# Edits to a minibinder against a Planctomycetota anti-sigma factor antagonist

The binder covered a mostly helical surface of its target, an anti-sigma factor antagonist from Planctomycetota, where nonpolar side chains lay among charged and polar ones. The 63-residue minibinder met this surface mainly through its fourth strand and its helix. Nothing was measured, and all structures and outcomes here are computed predictions.

Target: MQIDVQHHGAIPVVRAFGDLTGGNNTLLVDEVVKLLDQGKTRLVLDLSHVAFIGSLGIGDLVRVVTQANSMGGKVILAALSPFVDGVLKTTKLDRFFDVSPSVDEAVGRIGK

Starting binder: SRQEYKSKNHVLVAEFDPKKQEYTVSLYSKKDLDDPIFEVIVPKEDFSEFLKDMKLAMGLPVN

The two are predicted to dock like this:
Amino acid sequence: MQIDVQHHGAIPVVRAFGDLTGGNNTLLVDEVVKLLDQGKTRLVLDLSHVAFIGSLGIGDLVRVVTQANSMGGKVILAALSPFVDGVLKTTKLDRFFDVSPSVDEAVGRIGK
Amino acid sequence: SRQEYKSKNHVLVAEFDPKKQEYTVSLYSKKDLDDPIFEVIVPKEDFSEFLKDMKLAMGLPVN
């Protein structure tokens, strides 16, 4: 798992490269929590380079999204692969998470 | 077996399938116990860590 953080204005965009399948996804969680602790509670996760997600990845996403929400913020999941999109639909998490077809759309919505 | 974890507004239900060695984990709003907010299949070996994440999300103590 590799992580890249870009800023679109004040909005952090966290890009993940690799699978969200378990112990390898701690870098994503740690970076998001770091941003939340810095007061950057409105952010975008770019998952365009994430082909697979497992139960532990789901757990981590639920944890960080709810933490951001509890701080009055928002996390948008952007650019899901077909497999990850299918997993979220099967689990009903597509209705629980705020999902965007693209990073640009997500950044436009999260700034408002 | 069936385990339940309750917060102020939510119920998390975990049911173990011994044949598949998997938990079915569902989150419900207390306002609607008939339709889960989400439902995830969790392998037995992942359950302890997944449950920790759910407890943190629900504001419950983690042992």

Each candidate was made from the best design so far, called the parent, and compared with it. Residues belong to the binder unless assigned to the target.

## The helix and the adjoining strand

The first candidate, M54L, replaced a helix methionine that rested against target G59 and V62. In silico, it looked like a downgrade. No reliable binding pose emerged, possibly because branched leucine could not fit where the slender, flexible methionine had.

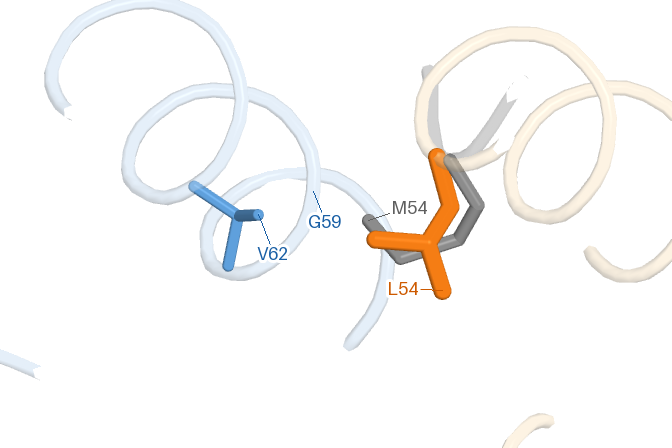
M54L beside target G59 and V62, with the old side chain gray, the new one orange and target residues blue, as in all close-ups. Each close-up shows one of several predicted models, with close polar atoms joined by dashes; some don't hold up in repeat predictions, and the text doesn't count them.

F38W+V40S altered the strand, where F38 contacted target V62, L93 and F96, and V40 contacted target I58 and T91. As a result, predicted affinity fell. The binder adopted a different pose, with W38 against target S55, I58, T91 and L93 and hydrogen-bonded to the T91 backbone. S40 lay against target G59 and V62, bonding to the G59 backbone. The new bonds apparently did not make up for the original nonpolar fit, though neither edit was tested alone.

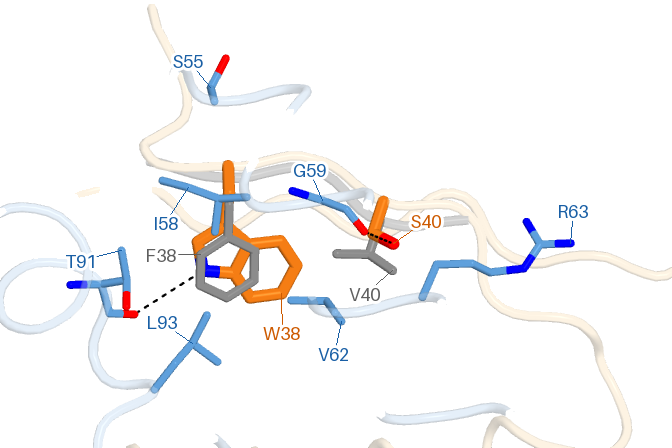
F38W+V40S with target S55, I58, G59, V62, R63, T91 and L93, the old binder superimposed on the new pose.

A57D put a carboxylate in place of the helix methyl group that touched target T66. Binding-wise, the variant was predicted to be severely impaired. It had no dependable pose, suggesting that this spot could not accommodate a larger, charged group that is costly to strip of water.

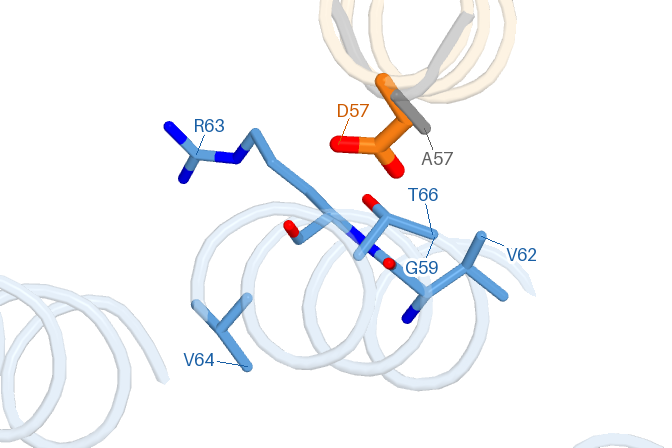
A57D overlaid on the parent's pose, near target G59, V62, R63 and T66.

I37Y changed the strand isoleucine that leaned on target F96. When assessed, this candidate underperformed the parent in the model. Tyrosine lost the F96 contact and only grazed target K92, so the compact aliphatic side chain probably fitted better than a long, polar-tipped ring.

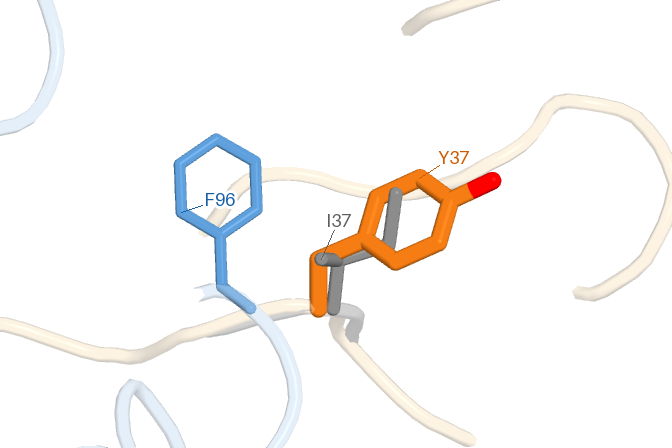
I37Y beside target F96.

D46E+L56K edited two separate parts of the helix. D46 had hydrogen-bonded to target S55 and touched target L56, while the binder's own L56 lay against target R63. The computed verdict was greatly reduced binding. No trustworthy pose was found. Lysine would bring positive charge close to the arginine, a plausible cause, although this pair alone could not establish it.

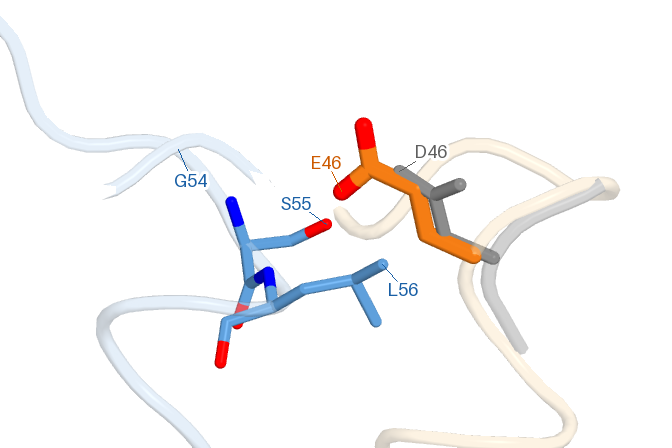
D46E overlaid on the parent's pose, near target G54, S55 and L56.

E39A+L56T changed E39, which shared a backbone-to-backbone hydrogen bond with target T91, and the leucine against target R63. Checked computationally, the pair appeared to be a step down. A39 kept the bond and T56 still touched R63, so the contacts did not explain the loss. Threonine may have offered less nonpolar surface, but the edits were not separated.

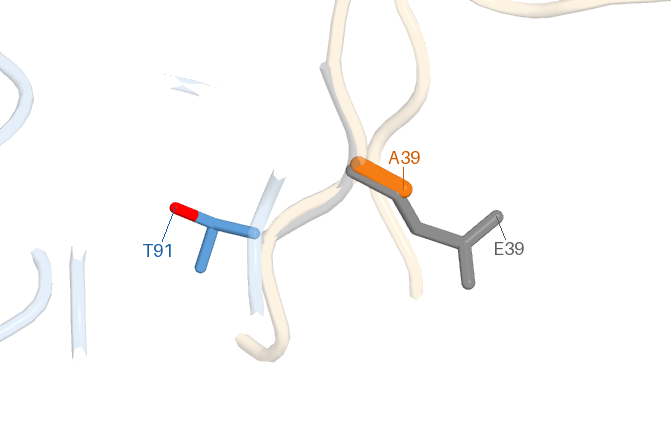
E39A beside target T91.

I37L+F38S replaced both strand residues that touched target F96, with F38 also reaching target V62 and L93. With these edits, much of the predicted affinity was lost. The model could not place the binder with confidence. Removing the ring probably left the nonpolar patch uncovered, though the reshaped side chain at position 37 may have contributed.

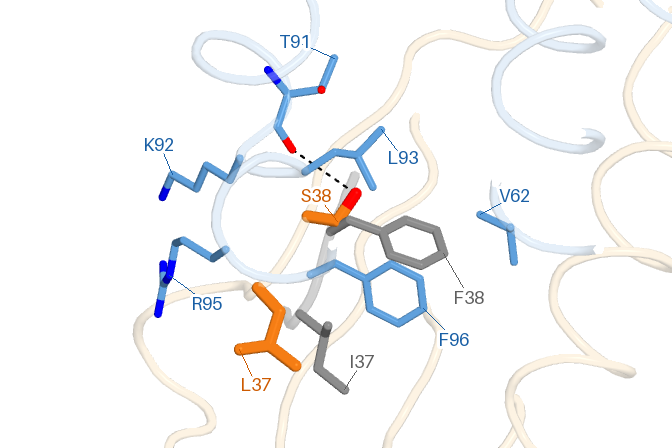
I37L+F38S with target V62, T91, K92, L93, R95 and F96.

## The helix along target S55 to R63

E49D+L56A shortened two side chains. E49 had touched target L56 and sat near the like charge of target D60, and binder L56 had touched target R63. Modelled binding was impaired. Neither new residue held a steady target contact, suggesting that reach mattered at one or both positions.

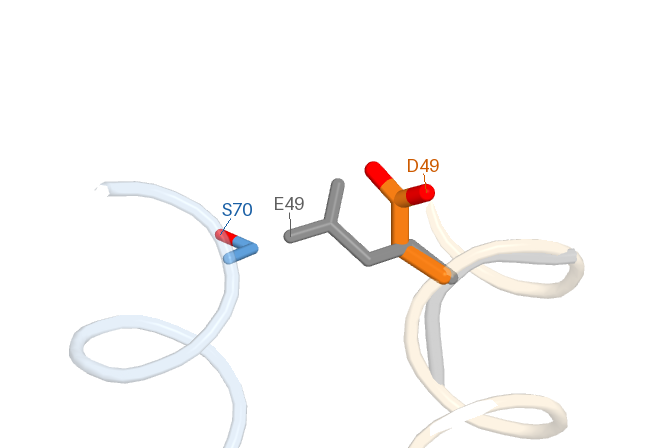
E49D near target S70, with the old binder superimposed on the new pose.

D46E+L56I revisited the aspartate at target S55 and L56 and the leucine at target R63. On assessment, it was predicted to outperform the parent, and it became the new parent. E46 kept the hydrogen bond and packing, and I56 still lay against R63. The unchanged partners did not explain the gain, which could not be assigned to either edit. However, this candidate differed from D46E+L56K only at position 56, implicating lysine in that earlier loss. An uncharged, nonpolar side chain seemingly suited the arginine's hydrocarbon stem better.

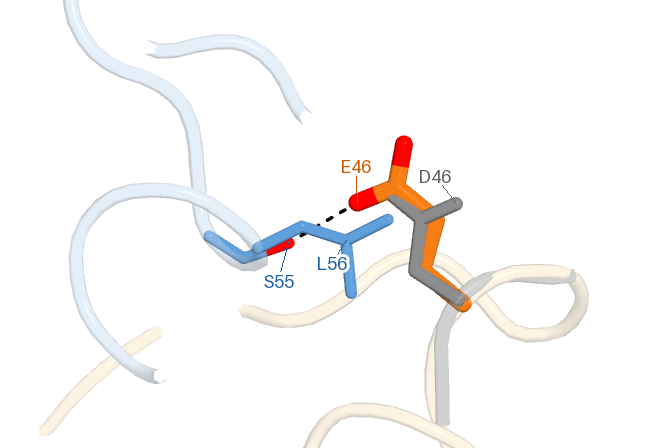
D46E beside target S55 and L56.

D53S removed a helix carboxylate that touched target G59 and formed a salt bridge with target R63, while lying close to target D60. The predicted verdict was improved binding, and the edit was carried forward. S53 retained only the G59 contact. Relief from repulsion by D60, perhaps with a lower cost of shedding water, apparently outweighed the lost salt bridge.

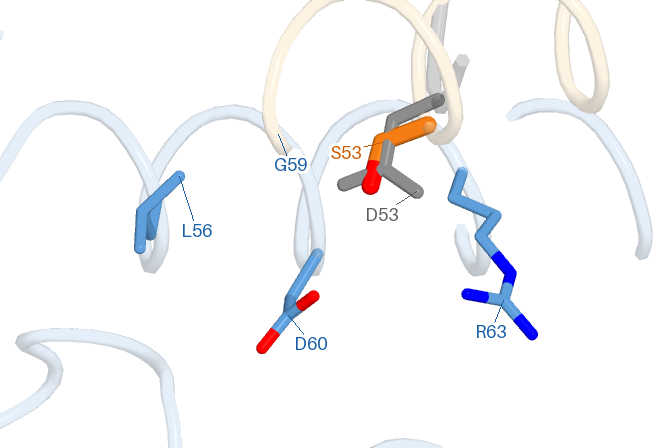
D53S with target L56, G59, D60 and R63.

## The sheet away from the target

Y5F+V25S changed residues in the first and third strands, neither in steady contact with the target. In silico, the combination looked like a downgrade. The new residues made no steady contact either, but M54 lost its contact with target G59, hinting at an effect transmitted through the binder's fold.

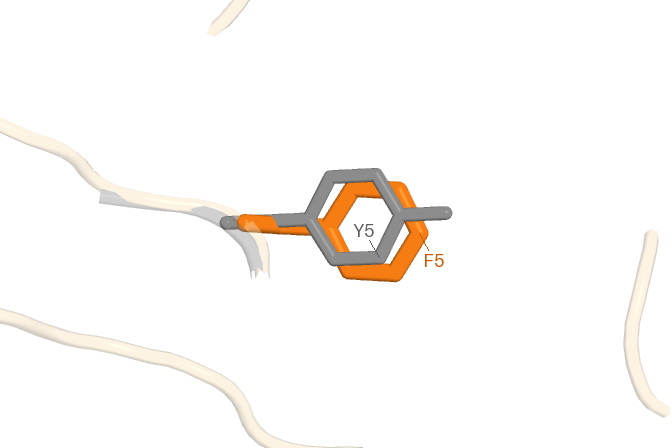
Y5F, with no target residue near enough to draw.

Y5F alone removed just the hydroxyl from that noncontacting tyrosine. As a result, predicted affinity was essentially neither gained nor lost, and the parent was kept. F5 remained clear of the target. This pointed to V25S in the preceding loss, perhaps because valine supports a strand and its packing better than serine does.

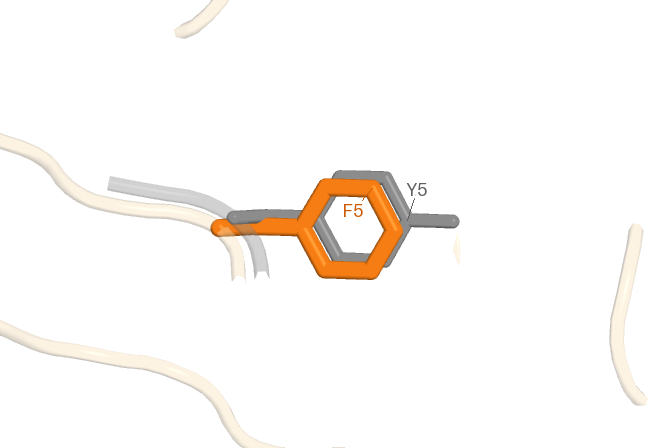
Y5F as a single edit, with no target residue in range.

## Around target S55 and T91

F50Q replaced the helix ring that lay over target S55 and G59. For binding, the variant was predicted to be badly impaired. It yielded no convincing pose. Glycine leaves a helix surface open to a broad nonpolar ring, and polar, flexible glutamine was probably a poor substitute.

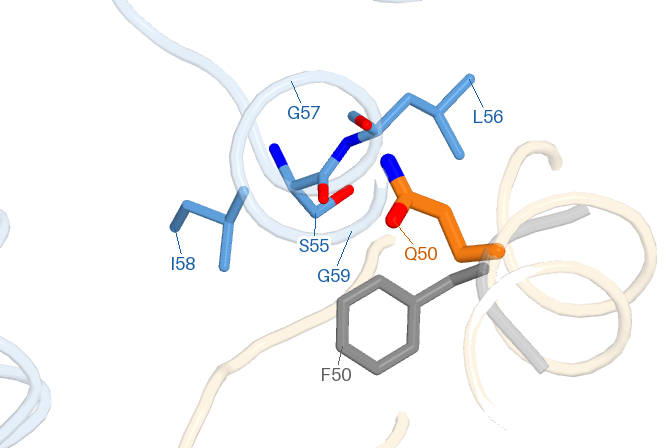
F50Q overlaid on the parent's pose, along target S55 to G59.

E46S shortened the glutamate that hydrogen-bonded to target S55 and touched target L56. In the computed comparison, it fell far short of the parent. No reliable pose remained. Serine can form hydrogen bonds, but it may have lacked the reach or the strong acceptor that both aspartate and glutamate provided.

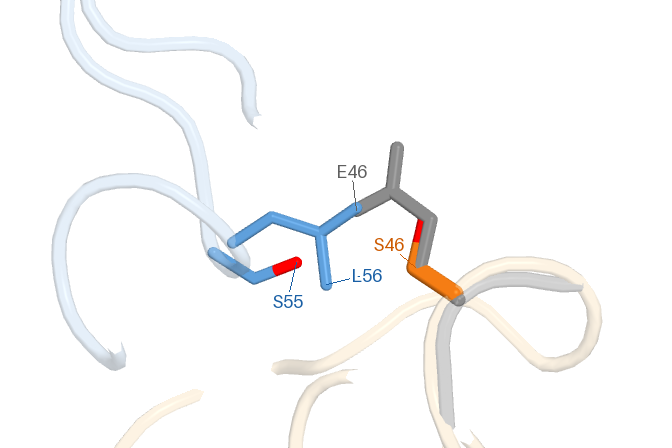
E46S overlaid on the parent's pose, beside target S55 and L56.

E46F put an aromatic ring in place of the same glutamate at target S55 and L56. The model's verdict was sharply reduced binding. The pose was again uncertain. Phenylalanine offered packing surface but no side-chain hydrogen bond, and together with the serine result this suggested a preference for a carboxylate.

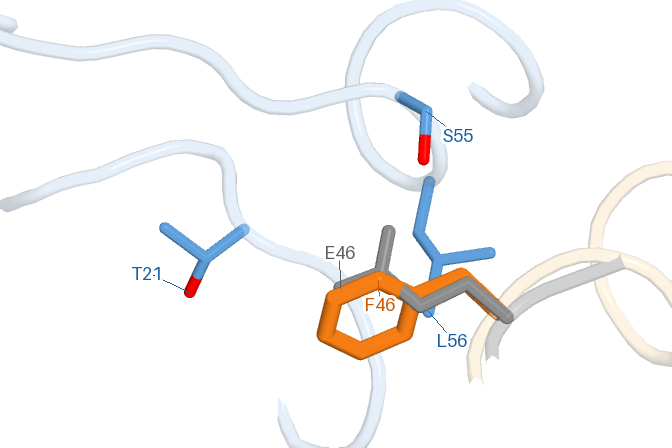
E46F overlaid on the parent's pose, near target T21, S55 and L56.

E39Q neutralized the strand residue whose backbone bonded to that of target T91. Checked in silico, it looked like a wash and was not adopted. The bond persisted, as it had with alanine, consistent with a contact that depended little on the side chain.

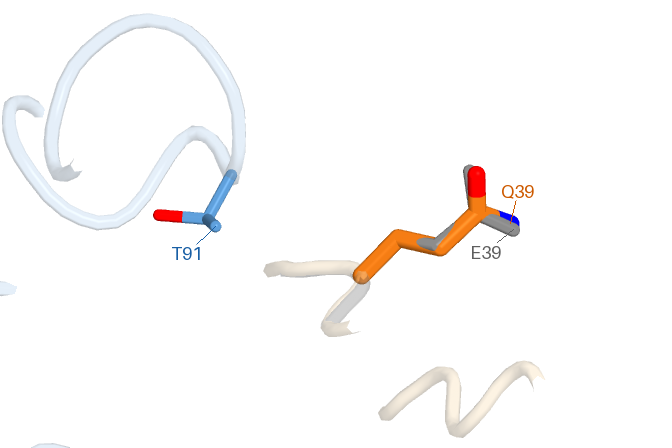
E39Q beside target T91.

V42T exchanged a methyl for a hydroxyl on the strand valine that touched target S55. Predicted affinity was left about the same, so the parent stood. T42 hydrogen-bonded to S55, apparently an even trade for the packing it replaced.

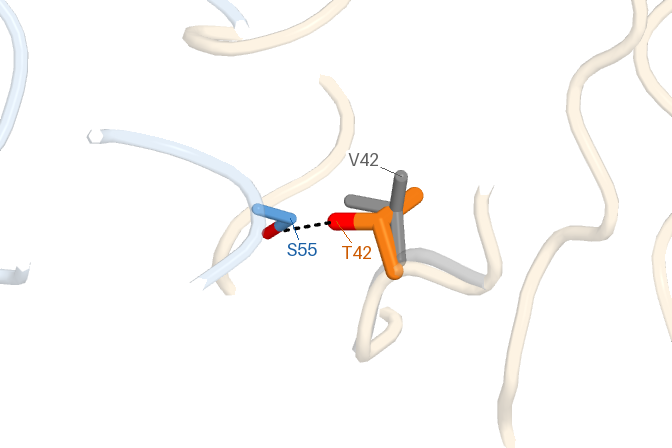
V42T beside target S55.

## The interface as a whole

The best design carried D46E+D53S+L56I. It was predicted to bind far better than the starting binder, with a confidently modelled interface.

Final binder: SRQEYKSKNHVLVAEFDPKKQEYTVSLYSKKDLDDPIFEVIVPKEEFSEFLKSMKIAMGLPVN

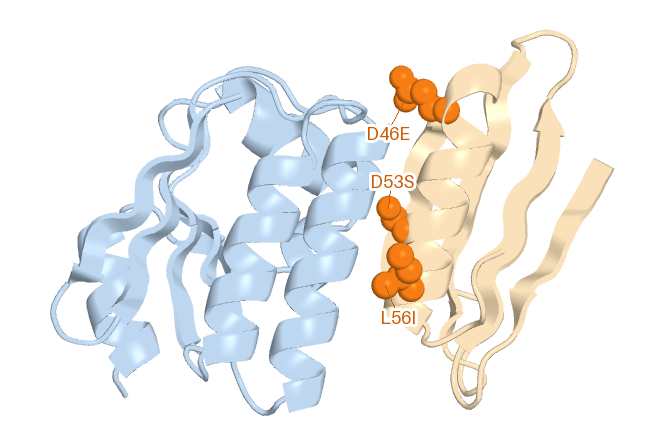
The final complex, with the target pale blue, the binder pale orange and side chains differing from the start as orange spheres.

On the strand, the predictions favored nonpolar I37, F38 and V40 over target I58, V62, L93 and F96, although only position 37 was edited alone. Position 39 supplied a backbone bond to target T91 and took glutamate or glutamine, while position 42 took valine or threonine. The loop residue D35, never varied, formed salt bridges with target K92 and R95 in the final model.

On the helix, the predictions favored a carboxylate at position 46 for target S55, and phenylalanine at 50 and methionine at 54 around target G59. They also favored small, neutral serine at 53 near target D60, a sizeable aliphatic residue at 56 against target R63, and alanine at 57 against target T66. They argued against lysine at 56, aspartate at 53 or 57, and shrinking or reshaping the main nonpolar contacts, and suggested keeping V25 even though it lay outside the interface.